# Changing a minibinder against MobC

The target is the plasmid mobilization relaxosome protein MobC from Pedobacter agri.

Target sequence: MRYRGRPPLVSGKRIKKIDVRFTEEEFDLILAMEKASGMKKADLIRKKVLSEGERMVIDSKLMMNNLDVIGLELSRAGNNINQLARYANILNQDGLLSGVLVDRLLLELRKYNKIKMNLERLMRKLIRLLGS

Starting binder: MKYEEAMERYLNNPDSKELFEEVREEAREAAGEYFTEEGVEDGVADIDRAYEAGDVKQVENSLSITLEVLQAAEKKRQ

Structure prediction before any mutation:
């Protein structure tokens, strides 16, 4: 059932069919998507066609760009933390470590944890959307 | 030459290897006021590592942290 005016399914047996013809090139694309996704052709077609009624569509290019930005920010924050930690150790040994520098290090640690939490949230969303 | 001035010149023209080498040496000289030879070389290695990463933002971050460290060390010593 759910063709026009899709009701919630209590007994959602799939009893309607549509015959569709593809060119050789179109069918090869479907085969490639089947292989890449691990989904049967019927399941793949239902998912793609019916997903326009869902609120979320994955733009894989935008998602990959977001992951790249987050990865770069994590790398930069990690390098800052490492440098500050090295200087804090050196200054502490010479009695020059200040509360200002400790606060600066703690700020970087908080930034790193926030970015990491955002990445974890994005990854969970991606996994849920892709593995449904 | 003041480390902060060298840093500003480099950041205004980050493609210049010559300006990077200038700020690197000013960092070494300024750090020598507060740290042992080992500490100075560790700090310079952090700057070099940032430069070798090929990311101008990492170099900017490393140089800015170095400035903050030098300023904090001078304030604490006085």
């Amino acid at each position: 059932m759910r063709y026009r005016g899709r009701p919630p399914l209590v007994s959602g047996k799939r009893i309607k069919k549509i015959d569709v013809r593809f060119t050789e090139e179109e069918f090869d694309l479907i085969l490639a998507m089947e292989k890449a996704s691990g989904m049967k052709k019927a399941d793949l077609i239902r998912k793609k066609v019916l997903s326009e009624g869902e609120r979320m569509v994955i733009d894989s290019k935008l998602m990959m760009n977001n992951l790249d930005v987050i990865g770069l920010e994590l790398s930069r924050a990690g390098n800052n933390i490492n440098q500050l930690a090295r200087y804090a150790n050196i200054l502490n040994q010479d009695g020059l470590l200040s509360g200002v520098l400790v606060d600066r290090l703690l700020l970087e640690l908080r930034k790193y944890n926030k970015i990491k939490m955002n990445l974890e949230r994005l990854m969970r969303k991606l996994i849920r959307l892709l593995g449904s | 030459m003041k480390y902060e001035e060298a840093m500003e010149r480099y950041l205004n023209n980050p493609d210049s290897k010559e300006l990077f080498e200038e700020v690197r040496e000013e960092a070494r000289e300024a750090a020598g006021e507060y740290f042992t030879e080992e500490g100075v070389e560790d700090g310079v290695a952090d700057i070099d590592r940032a430069y070798e990463a090929g990311d101008v933002k990492q170099v900017e971050n490393s140089l800015s942290i170095t400035l903050e460290v030098l300023q904090a060390a001078e304030k604490k010593r006085q």

Every structure and outcome here comes from computation, with nothing measured at the bench.

## V69I

What does V69I, in the binder's helix 4, do to the starting design? Predicted affinity is far lower. Val69 rests against the target's Tyr87, but with isoleucine the model cannot place the binder reliably, suggesting little room for extra bulk. The starting design remains the parent, the best design so far.

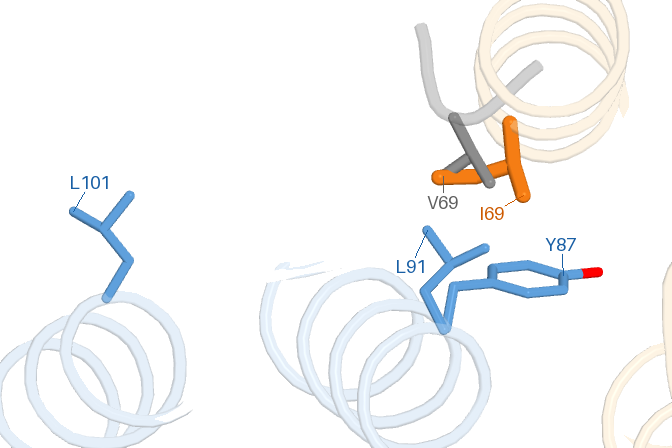
V69I near the target's Tyr87, Leu91 and Leu101, with the old side chain gray, the new one orange and target residues blue. In every panel, a dashed line is a polar contact in that particular model; a bond that most other predictions lack is treated as absent in the text.

## E68N/A72G

How does E68N/A72G, also in helix 4, compare? It scores below the parent, and its position on the target is uncertain. Binder Glu68 forms a salt bridge with target Arg104, while Ala72 grazes target Ser98. Asparagine lacks the charge and glycine tends to loosen helices, so either change could be responsible.

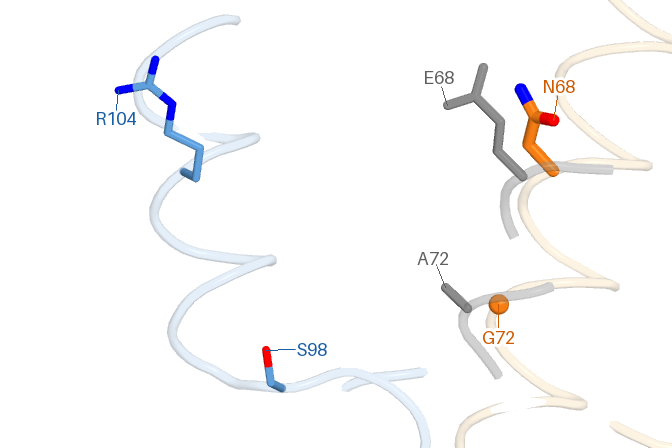
E68N/A72G with the target's Ser98 and Arg104.

## S62A

What follows from S62A in helix 4? Predicted affinity rises, and this candidate becomes the parent. The binder keeps its backbone hydrogen bond with target Gln83 but gives up the serine's side-chain bond. Alanine's preference for helices may outweigh that loss.

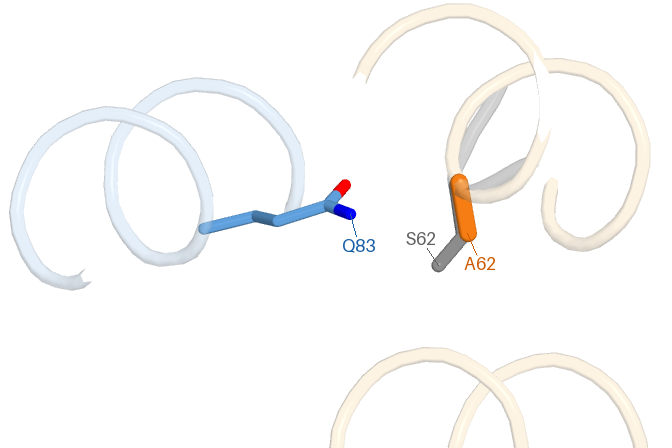
S62A beside the target's Gln83.

## R49S

Does R49S in helix 3 matter? The candidate scores level with the parent and is set aside. Binder Arg49 lies near the target's similarly charged Arg86, whereas serine makes no lasting contact. Any repulsion seems to cost little.

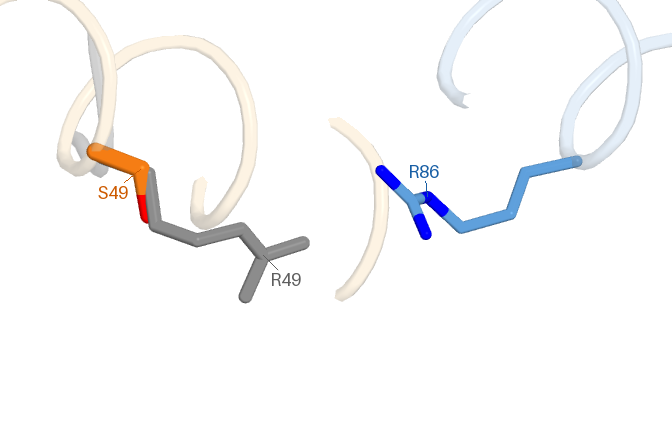
R49S near the target's Arg86.

## T36S

What about T36S, in a binder loop? It is superior by the score and joins S62A in the parent. Threonine and serine both just brush target Asp94, so the contacts leave the gain unexplained.

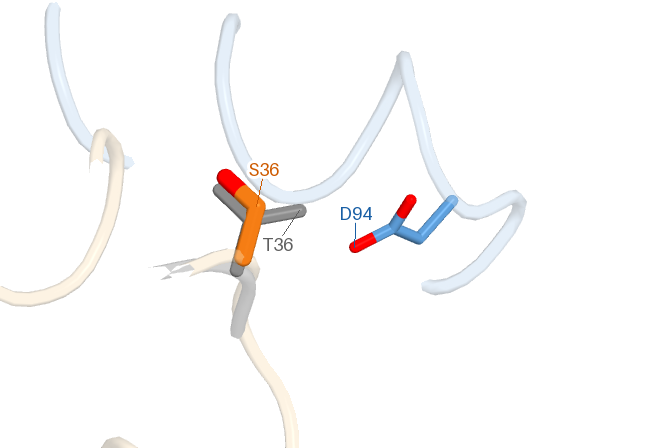
T36S near the target's Asp94.

## I65F

How does I65F fare in helix 4? It scores far below the parent. Binder Ile65 nestles among the target's Asn80, Gln83, Leu84 and Tyr87; with phenylalanine, no dependable arrangement emerges. The site probably needs a close match in shape, which a rigid ring fails to supply.

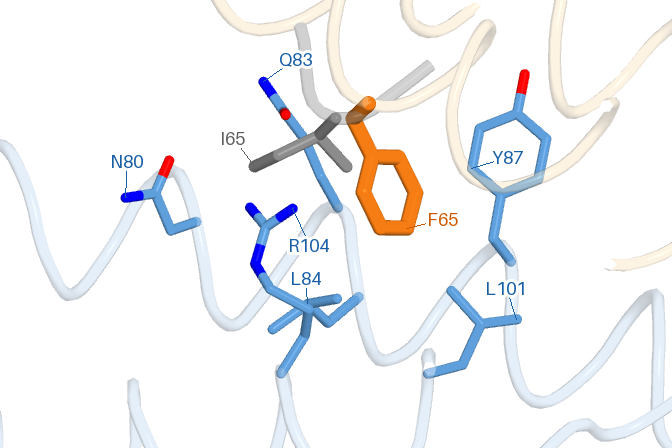
I65F among the target's Asn80, Gln83, Leu84 and Tyr87.

## V69M

What happens with V69M? Predicted affinity drops sharply. Methionine touches target Tyr87 and Leu101, as valine does in this parent, but binder Thr66 loses its hydrogen bond to Tyr87. As with isoleucine, a larger side chain may disturb the fit around the tyrosine.

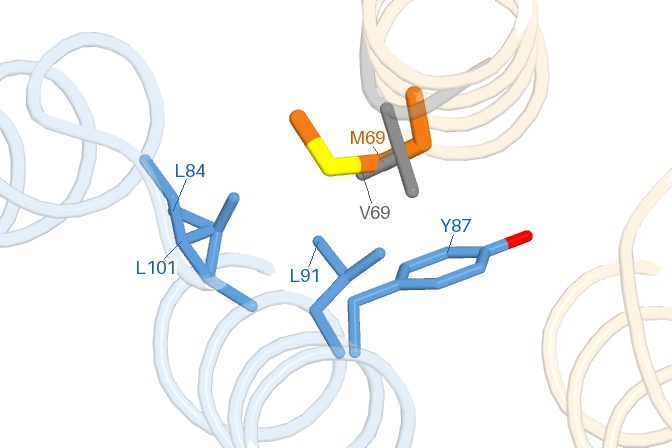
V69M with the target's Leu84, Tyr87, Leu91 and Leu101.

## A73V

Where does A73V, in helix 4, rank? It roughly ties with the parent, which stays. Alanine scarcely reaches the target's Leu91 and Leu96, while valine sits against Leu91. This hydrophobic contact brings no evident gain alone.

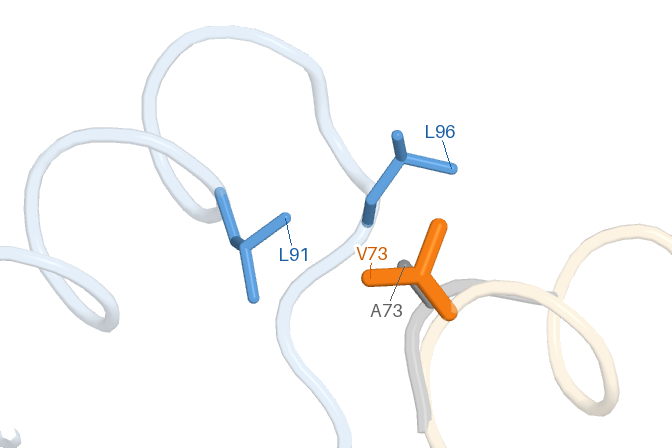
A73V near the target's Leu91 and Leu96.

## K76N

What does K76N do near the end of helix 4? The candidate is markedly inferior by the score. Binder Lys76 lies against Leu96 in a target loop; asparagine instead hydrogen-bonds to that leucine's backbone. Binder Ile65 and Thr66 also lose their contacts with target Tyr87. Lysine's long reach or charge may matter more than the new bond.

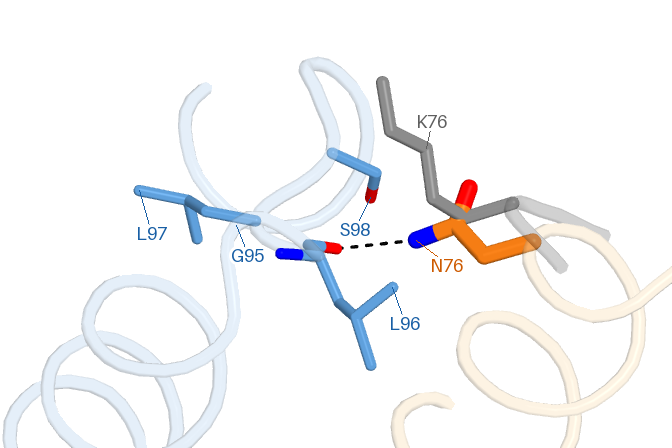
K76N beside the target's Gly95, Leu96, Leu97 and Ser98.

## D46E

How does D46E in helix 3 turn out? Predicted affinity is lower. Glutamate preserves aspartate's contact with target Gln83 and salt bridge with Arg86, and adds packing against Arg86. These contacts do not account for the decline, though a longer side chain may cost more to hold still.

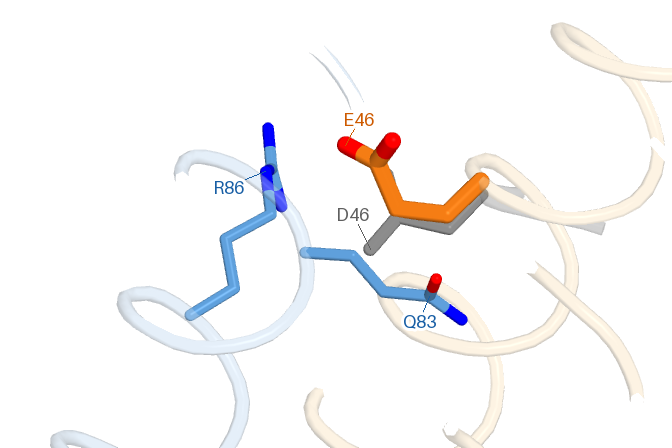
D46E with the target's Gln83 and Arg86.

## D42M/A73V

What comes of D42M/A73V, in helices 3 and 4? It scores above the parent, and both changes are carried forward. Binder Asp42 hardly reaches target Ile90, but methionine spreads across Arg86, Tyr87 and Ile90. Val73 again meets target Leu91, while binder Ile65 and Thr66 lose their Tyr87 contacts.

Since A73V alone made no difference to the same parent, methionine's coverage of this largely nonpolar patch is the likely cause, although the changes could cooperate.

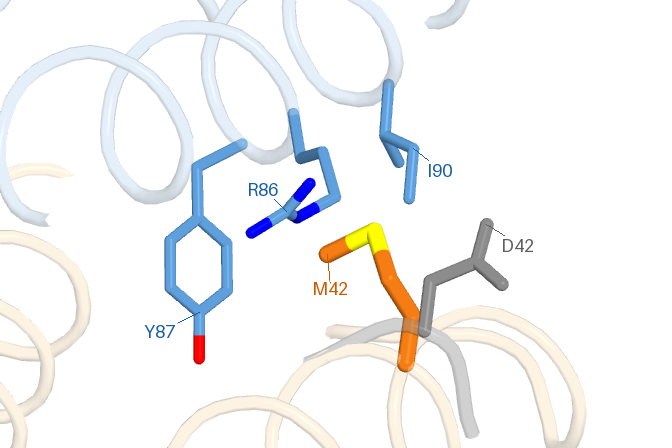
D42M with the target's Arg86, Tyr87 and Ile90.

## D15E

Does D15E, in a binder loop, have an effect? Predicted affinity is essentially unchanged, and the parent stands. Neither side chain has a persistent target contact. Elsewhere, binder Glu68 stops packing against target Arg104, at no apparent cost.

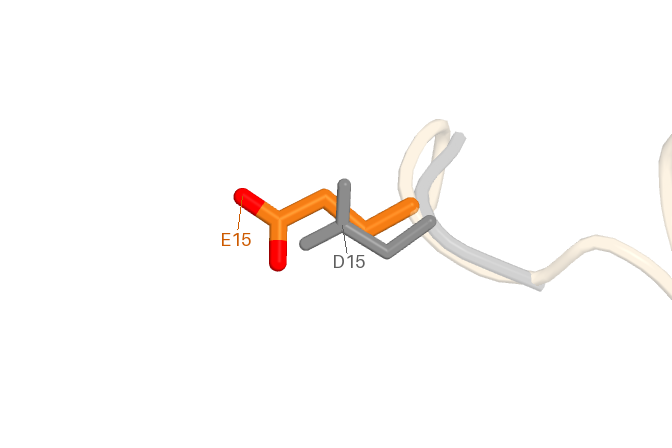
D15E, with no target residue close enough to draw.

## V73L/K76I

How does helix 4 take V73L/K76I? The candidate falls far below the parent. Val73 and Lys76 contact the target's Leu91 and Leu96, respectively, but the changed binder has no trustworthy placement. Losing lysine is a suspect, given K76N, though crowding by leucine cannot be excluded.

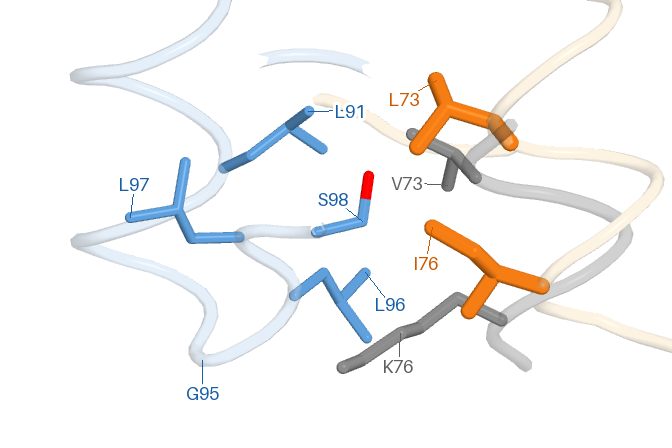
V73L/K76I near the target's Leu91 and Gly95 through Ser98.

## I65A

What is the result of I65A? Predicted affinity is much lower. Isoleucine fills the space by target Asn80, Gln83 and Leu84, and with alanine the model cannot settle on a complex. Taken with I65F, this suggests that both too little and too much bulk spoil the fit.

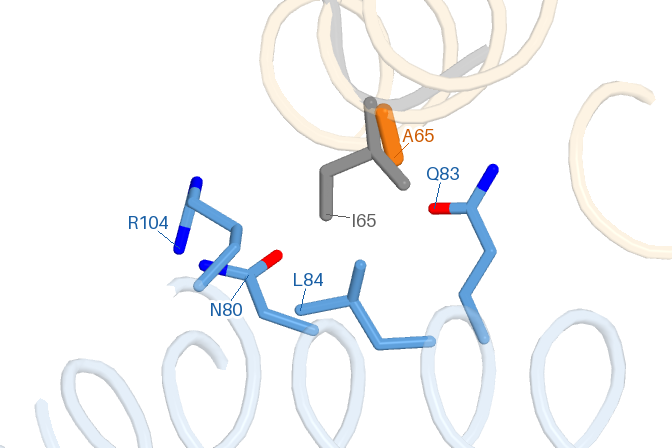
I65A, laid onto the earlier design's pose, with the target's Asn80, Gln83, Leu84 and Arg104.

## A62S/V69I

How does A62S/V69I perform? By the score, it is inferior to the parent. Serine regains its side-chain bond to target Gln83, isoleucine touches Leu101 as well as Tyr87, and binder Gln58 switches its hydrogen bond from target Asn79 to Asn80. Serine at 62 and isoleucine at 69 each ranked below their alternatives earlier, so both may contribute.

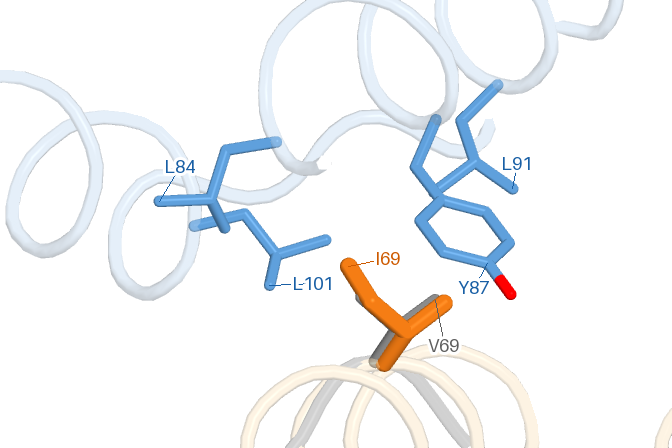
V69I with the target's Leu84, Tyr87, Leu91 and Leu101.

## G39N

What does G39N bring to helix 3? The score hardly moves, so the change is not kept. Asparagine leans on target Ile90, which glycine only skims. A polar amide may gain little against that hydrophobic side chain.

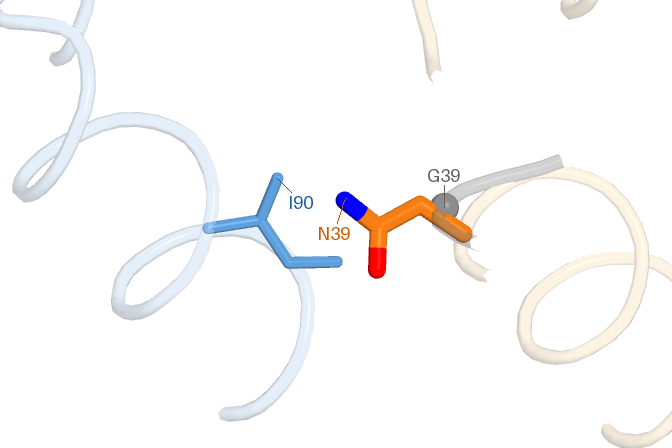
G39N beside the target's Ile90.

## E68V/A72F

And E68V/A72F in helix 4? Predicted affinity ends up far lower. Valine loses glutamate's packing and salt bridge with target Arg104, and phenylalanine contacts target Leu91 where alanine met Leu101. Binder Val73 loses Leu91, while Ile65 regains target Tyr87. The missing charge, the bulky ring or both could be at fault.

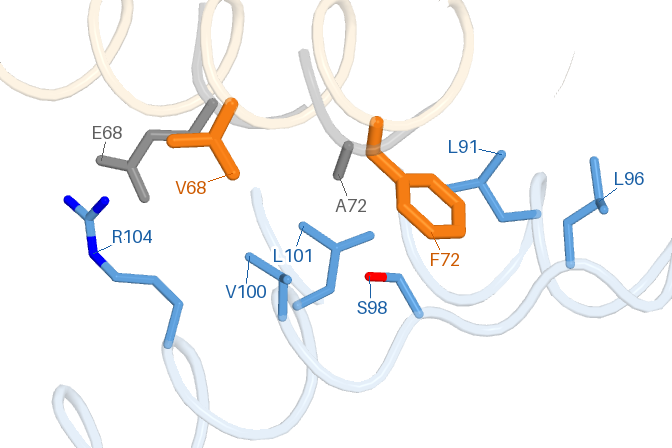
E68V/A72F with the target's Leu91, Leu96, Leu101 and Arg104.

## F35L/N61D

How does F35L/N61D, in a binder loop and helix 4, compare? It scores about even with the parent and is not adopted. Leucine keeps phenylalanine's contact with target Tyr87 but loses Ile90 and Leu91. Aspartate stays against target Asn80 and adds a hydrogen bond.

Elsewhere, binder Glu38 gains target Ile90, and Ile65 and Thr66 regain Tyr87, while Glu68 and Ala72 stop packing on target Arg104 and Leu101. Gains and losses may cancel.

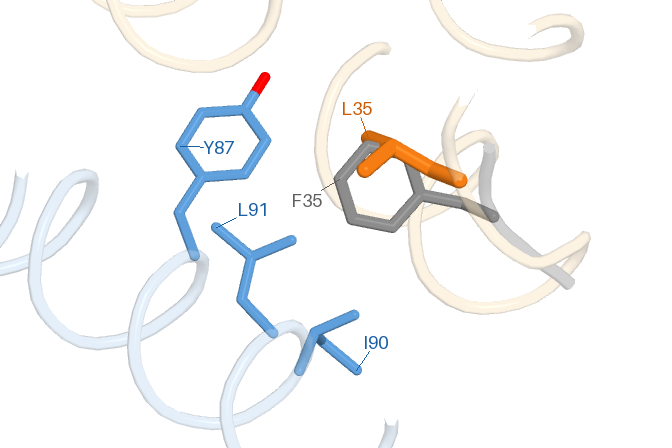
F35L with the target's Tyr87, Ile90 and Leu91.

## K76L

Finally, what does K76L do? It scores far below the parent. Leucine keeps the contact with target Leu96 and adds Ser98, so lost packing is no explanation. Every replacement tried here removes lysine's charge and length, either of which may matter.

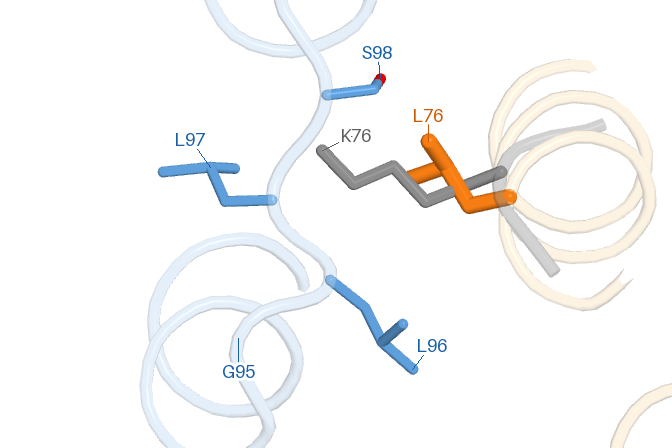
K76L beside the target's Gly95, Leu96, Leu97 and Ser98.

## The resulting design

The best design is T36S/D42M/S62A/A73V, which scores far above the start and has a confidently predicted interface.

Final binder: MKYEEAMERYLNNPDSKELFEEVREEAREAAGEYFSEEGVEMGVADIDRAYEAGDVKQVENALSITLEVLQAVEKKRQ

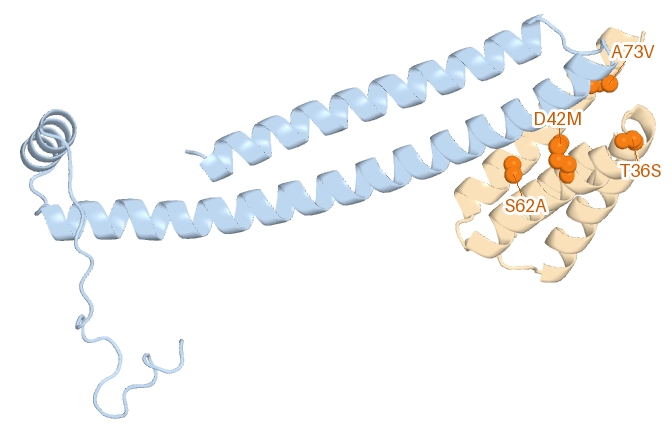
The final complex, with MobC pale blue, the binder pale orange and side chains that differ from the start as orange spheres.

## What MobC wants from a binder

The predictions favor closely fitted hydrophobic side chains on the binder's helix 4: Ile65 against target Asn80, Gln83 and Leu84, and Val69 against Tyr87. Binder Met42 and Phe35 cover the target patch around Tyr87 and Ile90, though leucine at 35 is tolerated alongside N61D. Alanine is preferred to serine at binder position 62, serine beats threonine at 36 for unclear reasons, and 73 accepts alanine or valine.

Around this core, the predictions favor binder Asp46 opposite target Arg86 and binder Lys76 against target Leu96. Binder Glu68, opposite target Arg104, and the small Ala72 also look worth keeping, although they were only changed together. Binder Asp55, Lys57 and Gln58 meet target Arg76 but were never varied.

The changes to avoid, by these predictions, are resizing Ile65, enlarging Val69, lengthening Asp46 and swapping Lys76 for a shorter, neutral residue. An added contact or hydrogen bond does not by itself mean higher predicted affinity.